# Substitutions in a nanobody directed at a DjlA domain protein

A loop phenylalanine, flanked by two aspartates, marked the binding site on the target, a co-chaperone DjlA N-terminal domain-containing protein. Nearby helices and the C-terminal tail completed the surface. All structures and binding effects reported here were computed, and none was measured.

Target sequence: MALWDRIKESAQAMQSQLEAKKNDLKSGAFRDASMAMCALVAAADGNIDPEERRKVAQLIATNEVLQNFPADDLRARFEANCDKLTADFDFGKVSILQEVAKAKKKPAEARAVIQIGIVIGGADGDFDKDEQAVVREACYTLGLPPHEFDL

Starting nanobody: QVQLQESGGGLVQAGGSLRLSCTTSGFTFSSYILSWFRQAPGEEREFVGAILASDDATDYADSVKGRFTISRDNAKNTFYLQMNSLKTEDTAVYYCAAGGMYSKDYEKAEEYDYWGQGTQVTVSS

Predicted starting complex, target first:
């Protein structure tokens, strides 16, 4: 099996696991943590370019789990998180990780937030080392071992 | 802490074979892409090949396909580079590396977090 095809299968498995738990993923904490996760991935190299914003907009529009929430509300929350990261990356990142931590209380939500991060990072097959590092950091914030997610 | 250490380098005649080993410690073996790179004097590090730590999925640089094989022994936390039909242009310092599983750019050295110290392979004519 080609190495890249196996990598894609791991990312696709994360989306399938999310979809299996869709009905458990409707809280405001999960909503907020997911949009924070998306902003962290979009800003993983310290900048947020139009391509990264487009990836998140596509995820919001098409992802079955995120369709539990109004799309305009998700976009507004994502952009507010991006604004904090753009204004001051170091202090903004602390704030955004606190938003991620909202999902810590419920293990199913915490796992799903990490899976959202992997899905957005791997959506076009370009989940680079910097993006993986921020999702790994989110794992630690949520008290989850990164190896459970192939991170 | 994560550590990688190469062994098995040396001098070999063209057409010969050599097996390199990379012993790993300090991480869960199943969560990584494990790769070999090489660097000839005056050149950048060049991708040789990669294997997933979790299964036998592999990829190789065109220059070594059919001559080199990567394998793993998870019980020993070790992966290997079997080099056959060696050519003088294979002369280089060989490095093992480990990086995150999801990287599309696994052929690029900058995508790897952890590196060994390198082992010299010299192929004489």
């Amino acid at each position: 099996m080609a190495l890249w095809d196996r990598i894609k299968e791991s990312a696709q498995a994360m989306q399938s696991q999310l979809e299996a738990k869709k009905n458990d993923l409707k809280s405001g904490a999960f909503r907020d943590a997911s949009m924070a996760m998306c902003a962290l991935v979009a800003a993983a190299d310290g900048n947020i370019d139009p391509e990264e914003r487009r990836k998140v907009a596509q995820l919001i529009a098409t992802n079955e789990v995120l369709q539990n929430f109004p799309a305009d509300d998700l976009r507004a929350r994502f952009e507010a998180n991006c604004d904090k990261l753009t204004a001051d990356f170091d202090f903004g990142k602390v704030s955004i990780l606190q938003e991620v931590a909202k999902a810590k209380k419920k293990p199913a939500e915490a796992r799903a937030v990490i899976q959202i991060g992997i899905v957005i990072g791997g959506a076009d097959g370009d989940f680079d080392k910097d993006e993986q590092a921020v999702v790994r950091e989110a794992c630690y914030t949520l008290g989850l071992p990164p190896h459970e997610f192939d991170l | 802490q994560v550590q990688l250490q190469e062994s098995g380098g040396g001098l070999v005649q063209a057409g010969g074979s050599l097996r390199l080993s990379c012993t790993t410690s300090g991480f869960t073996f199943s969560s990584y892409i494990l790769s070999w790179f090489r660097q000839a004097p005056g050149e950048e590090r060049e991708f040789v090949g990669a294997i997933l730590a979790s299964d036998d999925a592999t990829d190789y640089a065109d220059s070594v396909k059919g001559r080199f094989t990567i394998s793993r022994d998870n019980a020993k936390n070790t992966f290997y580079l079997q080099m056959n039909s060696l050519k003088t242009e294979d002369t280089a310092v060989y490095y093992c590396a480990a990086g995150g599983m999801y990287s599309k750019d696994y052929e690029k050295a900058e995508e790897y977090d952890y590196w060994g110290q390198g082992t010299q392979v010299t192929v004489s004519s």

Numbering is sequential along each chain and follows no antibody scheme. Initially, the binder's CDR3 placed Tyr102 against that phenylalanine, target Phe127, while CDR2 met the first helix and CDR1 the C-terminal region. Each mutant was made from the working design, the best so far.

## Alanine 57 to valine, aspartate 59 to phenylalanine

The Val57/Phe59 mutant looked like a far worse binder than the starting design in the prediction. Both original CDR2 residues lay against target Leu3, and Ala57 also met target Arg6. The larger side chains may have crowded this helix, but the mutant could not be placed reliably.

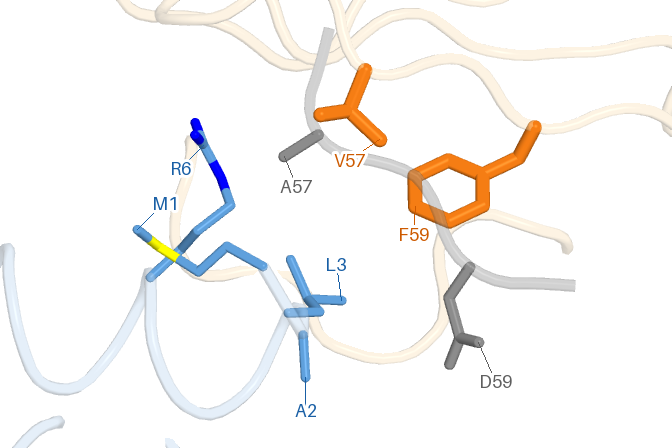
Binder alanine 57 to valine and aspartate 59 to phenylalanine near target Leu3 and Arg6, with old side chains gray, new ones orange and target residues blue. Each close-up shows one of several predicted models, with close polar atoms joined by dashes; a bond that most other predictions lack is treated as absent in the text.

## Glycine 100 to leucine, glutamate 111 to glutamine, aspartate 113 to glutamate

As a variant of the working design, Leu100/Gln111/Glu113 was predicted to be a much weaker binder. In CDR3, Gly100 had grazed target Gln132, Glu111 had brushed target Asp128 and Lys129, and Asp113 had formed a salt bridge with that lysine. No dependable complex emerged, leaving the cause unresolved.

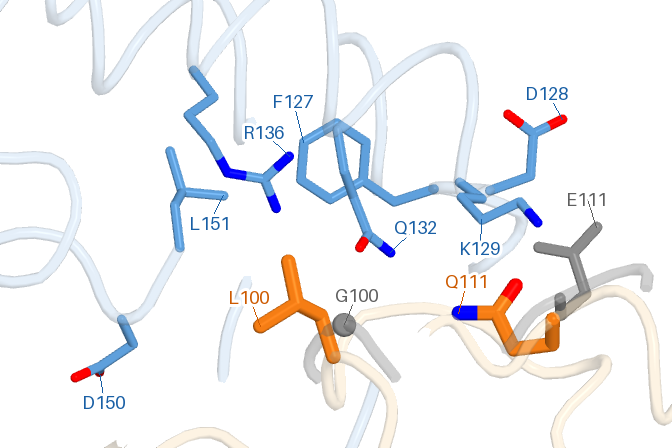
Binder glycine 100 to leucine and glutamate 111 to glutamine near target Asp128, Lys129 and Gln132.

## Tyrosine 32 to arginine, serine 103 to threonine, aspartate 105 to histidine

The modelled Arg32/Thr103/His105 mutant engaged the target more strongly and became the working design. In CDR3, Thr103 traded serine's hydrogen bond to target Gln132 for light contacts, and His105 newly brushed target Gly125 and Asp126. Binder Leu52 gained contact with target Ile7. Removing a negative charge near the acidic loop may have helped, although Arg32 in CDR1 brought a like charge close to target Arg136.

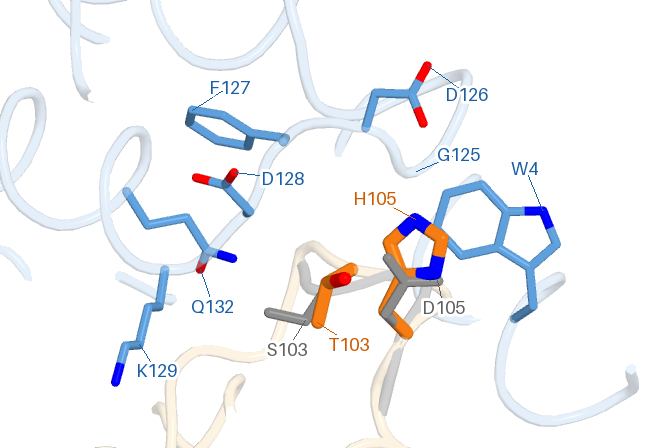
Binder serine 103 to threonine and aspartate 105 to histidine near target Gly125, Asp126 and Gln132.

## Leucine 52 to isoleucine, threonine 103 to isoleucine, lysine 104 to aspartate

Given Ile52, Ile103 and Asp104, binding was expected to be greatly diminished. Binder Leu52 had covered target Leu3, Arg6 and Ile7, whereas Thr103 made only glancing contacts. Binder Lys104 had touched target Trp4 and Gly125 and hydrogen-bonded to the Asp124 backbone. The acidic loop plausibly repelled the new aspartate, though the mutant's placement was uncertain.

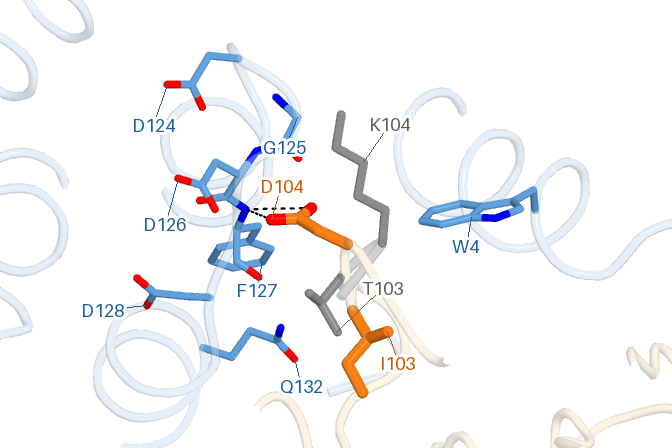
Binder lysine 104 to aspartate and threonine 103 to isoleucine near target Trp4, Asp124 and Asp126.

## Methionine 101 to arginine, tyrosine 102 to phenylalanine, threonine 103 to serine

In the model, the Arg101/Phe102/Ser103 mutant looked like a worse binder than the working design. Phe102 kept most of the ring contacts but lost hydrogen bonds to target Ser10 and the Phe149 backbone. New bonds from binder Arg101 and Ser103, to target Ser10 and Gln132 respectively, apparently did not compensate.

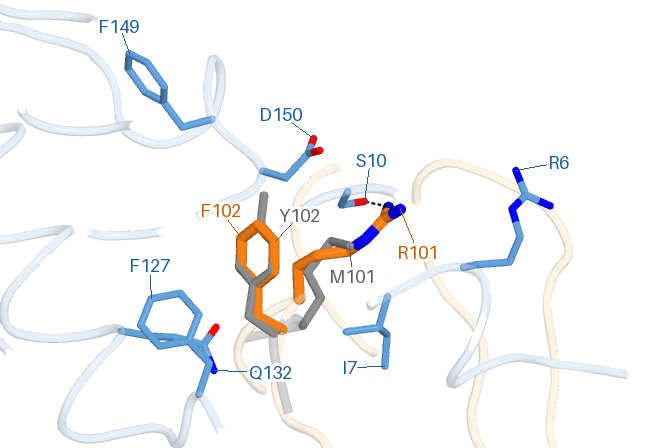
Binder tyrosine 102 to phenylalanine and methionine 101 to arginine near target Ser10, Phe127 and Phe149.

## Alanine 57 to serine, tyrosine 102 to arginine

Built on the working design, Ser57/Arg102 was a far weaker predicted binder, with no reliable bound arrangement. Binder Ala57 had rested on the first helix, and Tyr102 had nestled among target residues including Ala11, Ile118, Phe127 and Leu151. That largely nonpolar pocket probably suited a ring better than a flexible, charged chain.

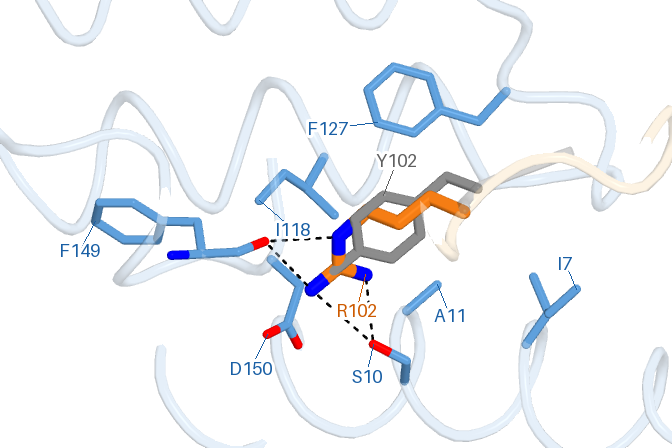
Binder tyrosine 102 to arginine near target Ala11, Ile118 and Phe127.

## Methionine 101 to arginine, tyrosine 112 to glutamine

The Arg101/Gln112 mutant was computed to engage the target more strongly and was carried forward. Arg101 kept methionine's contact with target Asp150 and added hydrogen bonds to target Ser10 and Gln132. The backbone of binder Gln112 bonded to target Lys129, which tyrosine had only grazed. Binder His105 also gained a hydrogen bond to target Asp126, and binder Asp113 a salt bridge with target Arg136. This wider polar network may explain the gain.

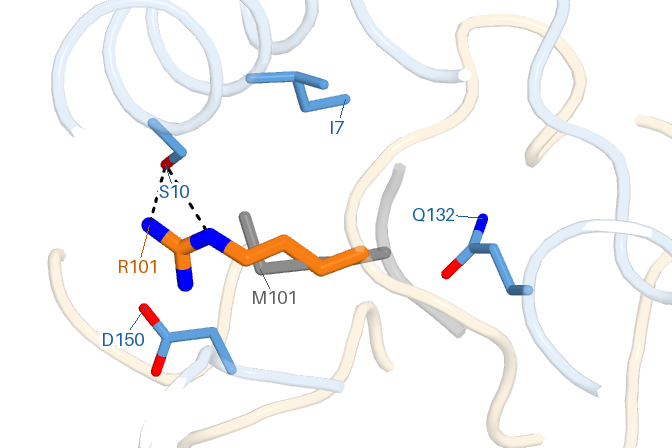
Binder methionine 101 to arginine near target Ser10, Gln132 and Asp150.

## Histidine 105 to aspartate, tyrosine 106 to valine

With Asp105 and Val106 in CDR3, expected binding fell sharply. Aspartate replaced histidine's hydrogen bond to target Asp126 with a close approach of like charges. Valine retained tyrosine's contact with target Leu3 but no longer reached Ile7. Repulsion and lost packing could both have contributed.

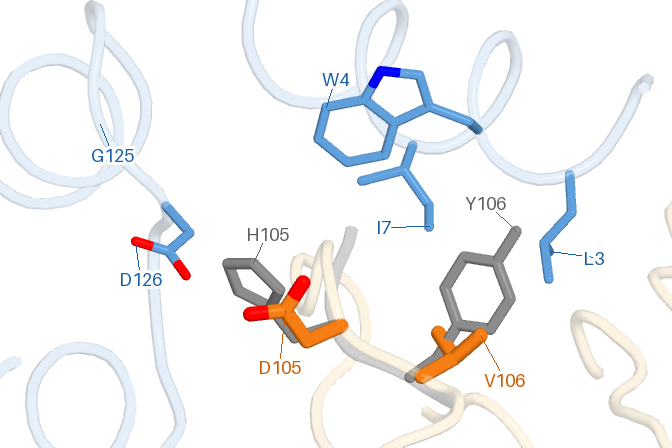
Binder tyrosine 106 to valine and histidine 105 to aspartate near target Leu3, Ile7 and Asp126.

## Alanine 57 to serine, glutamine 112 to tyrosine

The modelled Ser57/Tyr112 mutant looked like a much worse binder than the working design. Ser57 preserved alanine's contacts with target Leu3 and Arg6, but binder Tyr112 lost the backbone bond to target Lys129. The backbone bond between binder Lys104 and target Gly125 also disappeared, and binder Arg101 neared the like-charged target Arg6, suggesting a less favorable seating of CDR3.

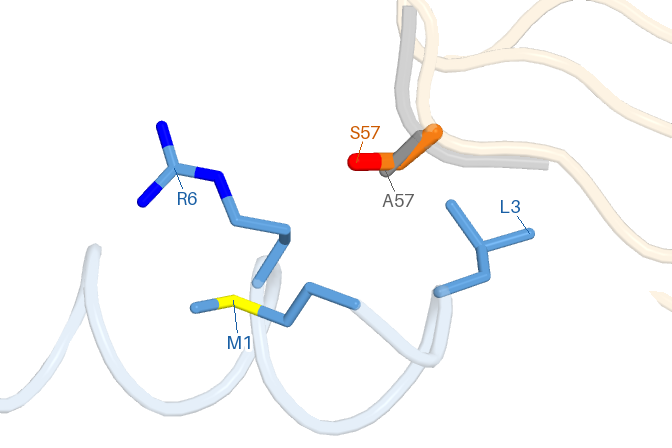
Binder alanine 57 to serine near target Leu3 and Arg6.

## Arginine 32 to tyrosine, arginine 101 to methionine, histidine 105 to aspartate

As a partial reversion of the working design, Tyr32/Met101/Asp105 was predicted to bind far more weakly. Tyr32 removed the like charge beside target Arg136. However, binder Met101 lost the bonds to target Ser10 and Gln132, and binder Asp105 set a negative charge against target Asp126, which together probably outweighed that relief.

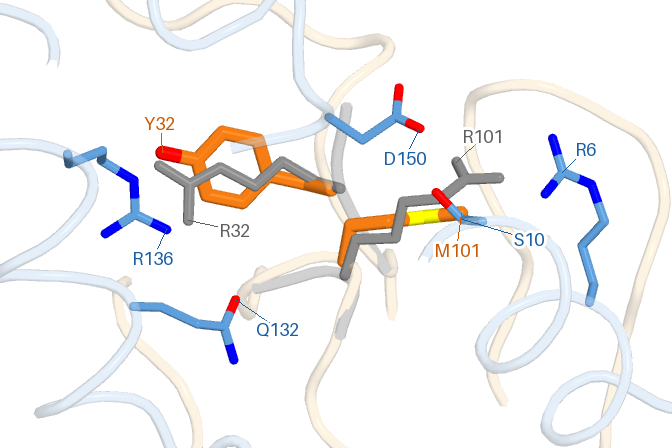
Binder arginine 101 to methionine and arginine 32 to tyrosine near target Ser10, Gln132 and Arg136.

## Alanine 53 to glycine, glutamate 111 to glutamine

In the prediction, the Gly53/Gln111 mutant engaged the target more strongly than the working design and replaced it. Neither residue at CDR2 position 53 made lasting contact. Binder Gln111 kept glutamate's packing against target Asp128 and its bond to the Lys129 backbone, while presumably relieving repulsion from the aspartate. Binder Thr103 gained a hydrogen bond to the target's Gly125 backbone.

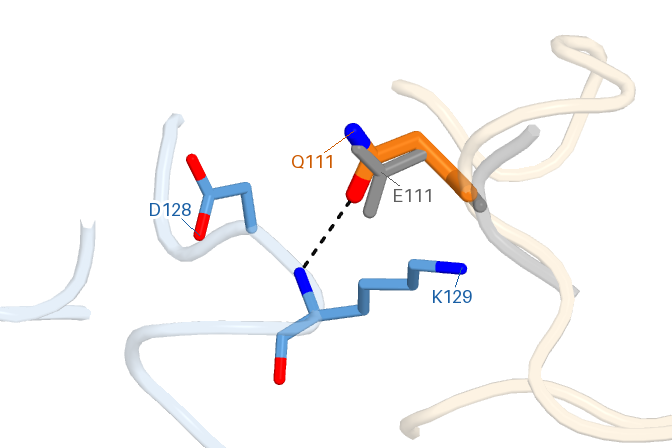
Binder glutamate 111 to glutamine near target Asp128 and Lys129.

## Lysine 104 to asparagine, aspartate 113 to glutamate

Given Asn104 and Glu113, the model anticipated diminished binding. Asparagine kept the backbone bond with target Gly125 but lost lysine's salt bridge with target Asp126 and its bond to the Asp124 backbone. Binder Glu113 still paired with target Arg136, making the missing lysine the likelier cause.

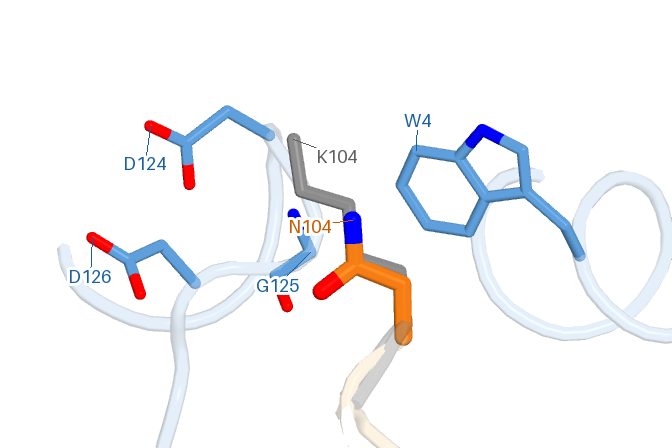
Binder lysine 104 to asparagine near target Asp124, Gly125 and Asp126.

## Arginine 32 to leucine, tyrosine 102 to asparagine

By computation, the Leu32/Asn102 mutant looked like a far worse binder. Leu32 removed the charge near target Arg136 but made no stable contact. Binder Asn102 hydrogen-bonded to target Ser10 and the Asp150 backbone, yet kept only Phe127 among tyrosine's packing partners, probably leaving the pocket underfilled.

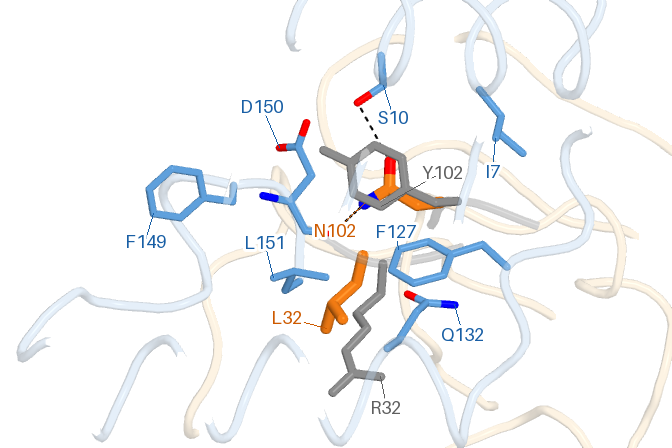
Binder tyrosine 102 to asparagine and arginine 32 to leucine near target Ser10, Phe127 and Asp150.

## Serine 31 to histidine, arginine 32 to asparagine

As a CDR1 variant of the working design, His31/Asn32 was a much weaker predicted binder. Histidine kept serine's contact with target Asp150, added a hydrogen bond to it and reached target His147, while asparagine made no lasting contact. Binder Thr28 lost its contact with His147, and CDR3 lost bonds to target Gln132 and Gly125. The local contacts alone did not explain the decline.

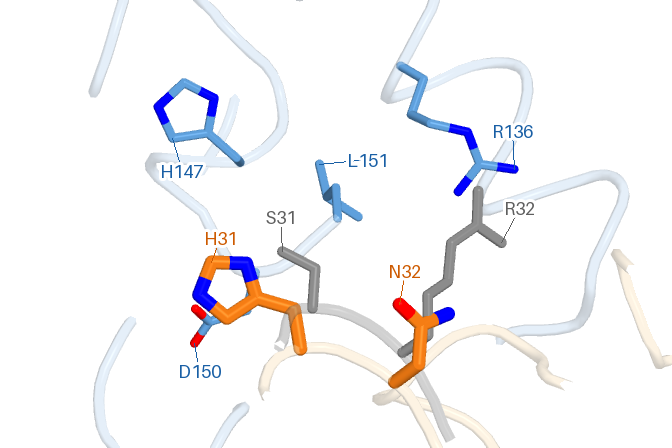
Binder serine 31 to histidine and arginine 32 to asparagine near target Arg136, His147 and Asp150.

## Isoleucine 33 to leucine, aspartate 55 to tyrosine

The modelled Leu33/Tyr55 mutant engaged the target about as strongly as the working design and was not retained. In CDR1, position 33 shifted from target Ile7 to Leu3. In CDR2, position 55 exchanged a salt bridge with target Arg6 for packing against it. These trades apparently balanced.

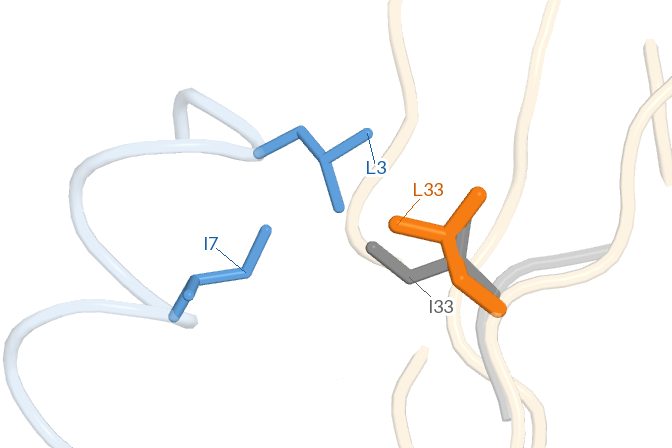
Binder isoleucine 33 to leucine near target Leu3 and Ile7.

## The resulting design and the target's preferences

The best design carried tyrosine 32 to arginine, alanine 53 to glycine, methionine 101 to arginine, serine 103 to threonine, aspartate 105 to histidine, glutamate 111 to glutamine and tyrosine 112 to glutamine. It was predicted to bind far better than the starting nanobody, with a confidently modelled interface.

Final nanobody: QVQLQESGGGLVQAGGSLRLSCTTSGFTFSSRILSWFRQAPGEEREFVGAILGSDDATDYADSVKGRFTISRDNAKNTFYLQMNSLKTEDTAVYYCAAGGRYTKHYEKAEQQDYWGQGTQVTVSS

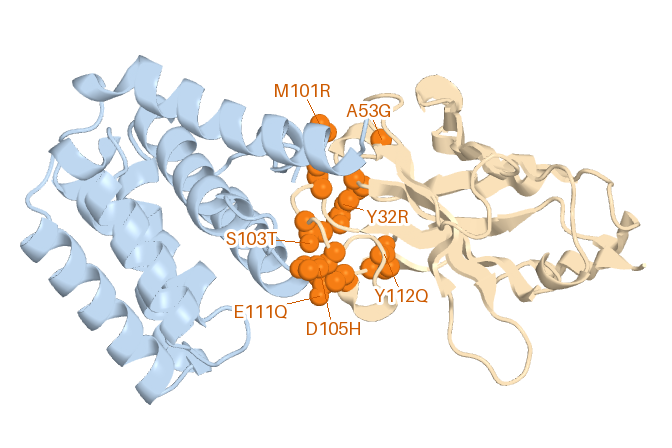
The final complex, with the target pale blue, the binder pale orange and side chains that differ from the start as orange spheres.

The predictions favored an interface carried by CDR3, with Tyr102 filling the pocket at target Phe127 and hydrogen-bonding to the Phe149 backbone. Beside it, they favored a long, positive side chain at binder position 101, facing target Ser10 and Asp150. The acidic loop was best met by positive or neutral hydrogen-bonding residues, namely binder Thr103, Lys104, His105 and Gln111, while binder Asp113 paired with target Arg136. Binder Ile33, Leu52, Ala57 and Tyr106 supplied nonpolar cover for target Leu3 and Ile7.

The predictions disfavored mutants that replaced binder Tyr102 or Ala57, put aspartate at 104 or 105, removed the charge at 104 or shortened Tyr106. Because substitutions always came in groups, each of these preferences remained an inference.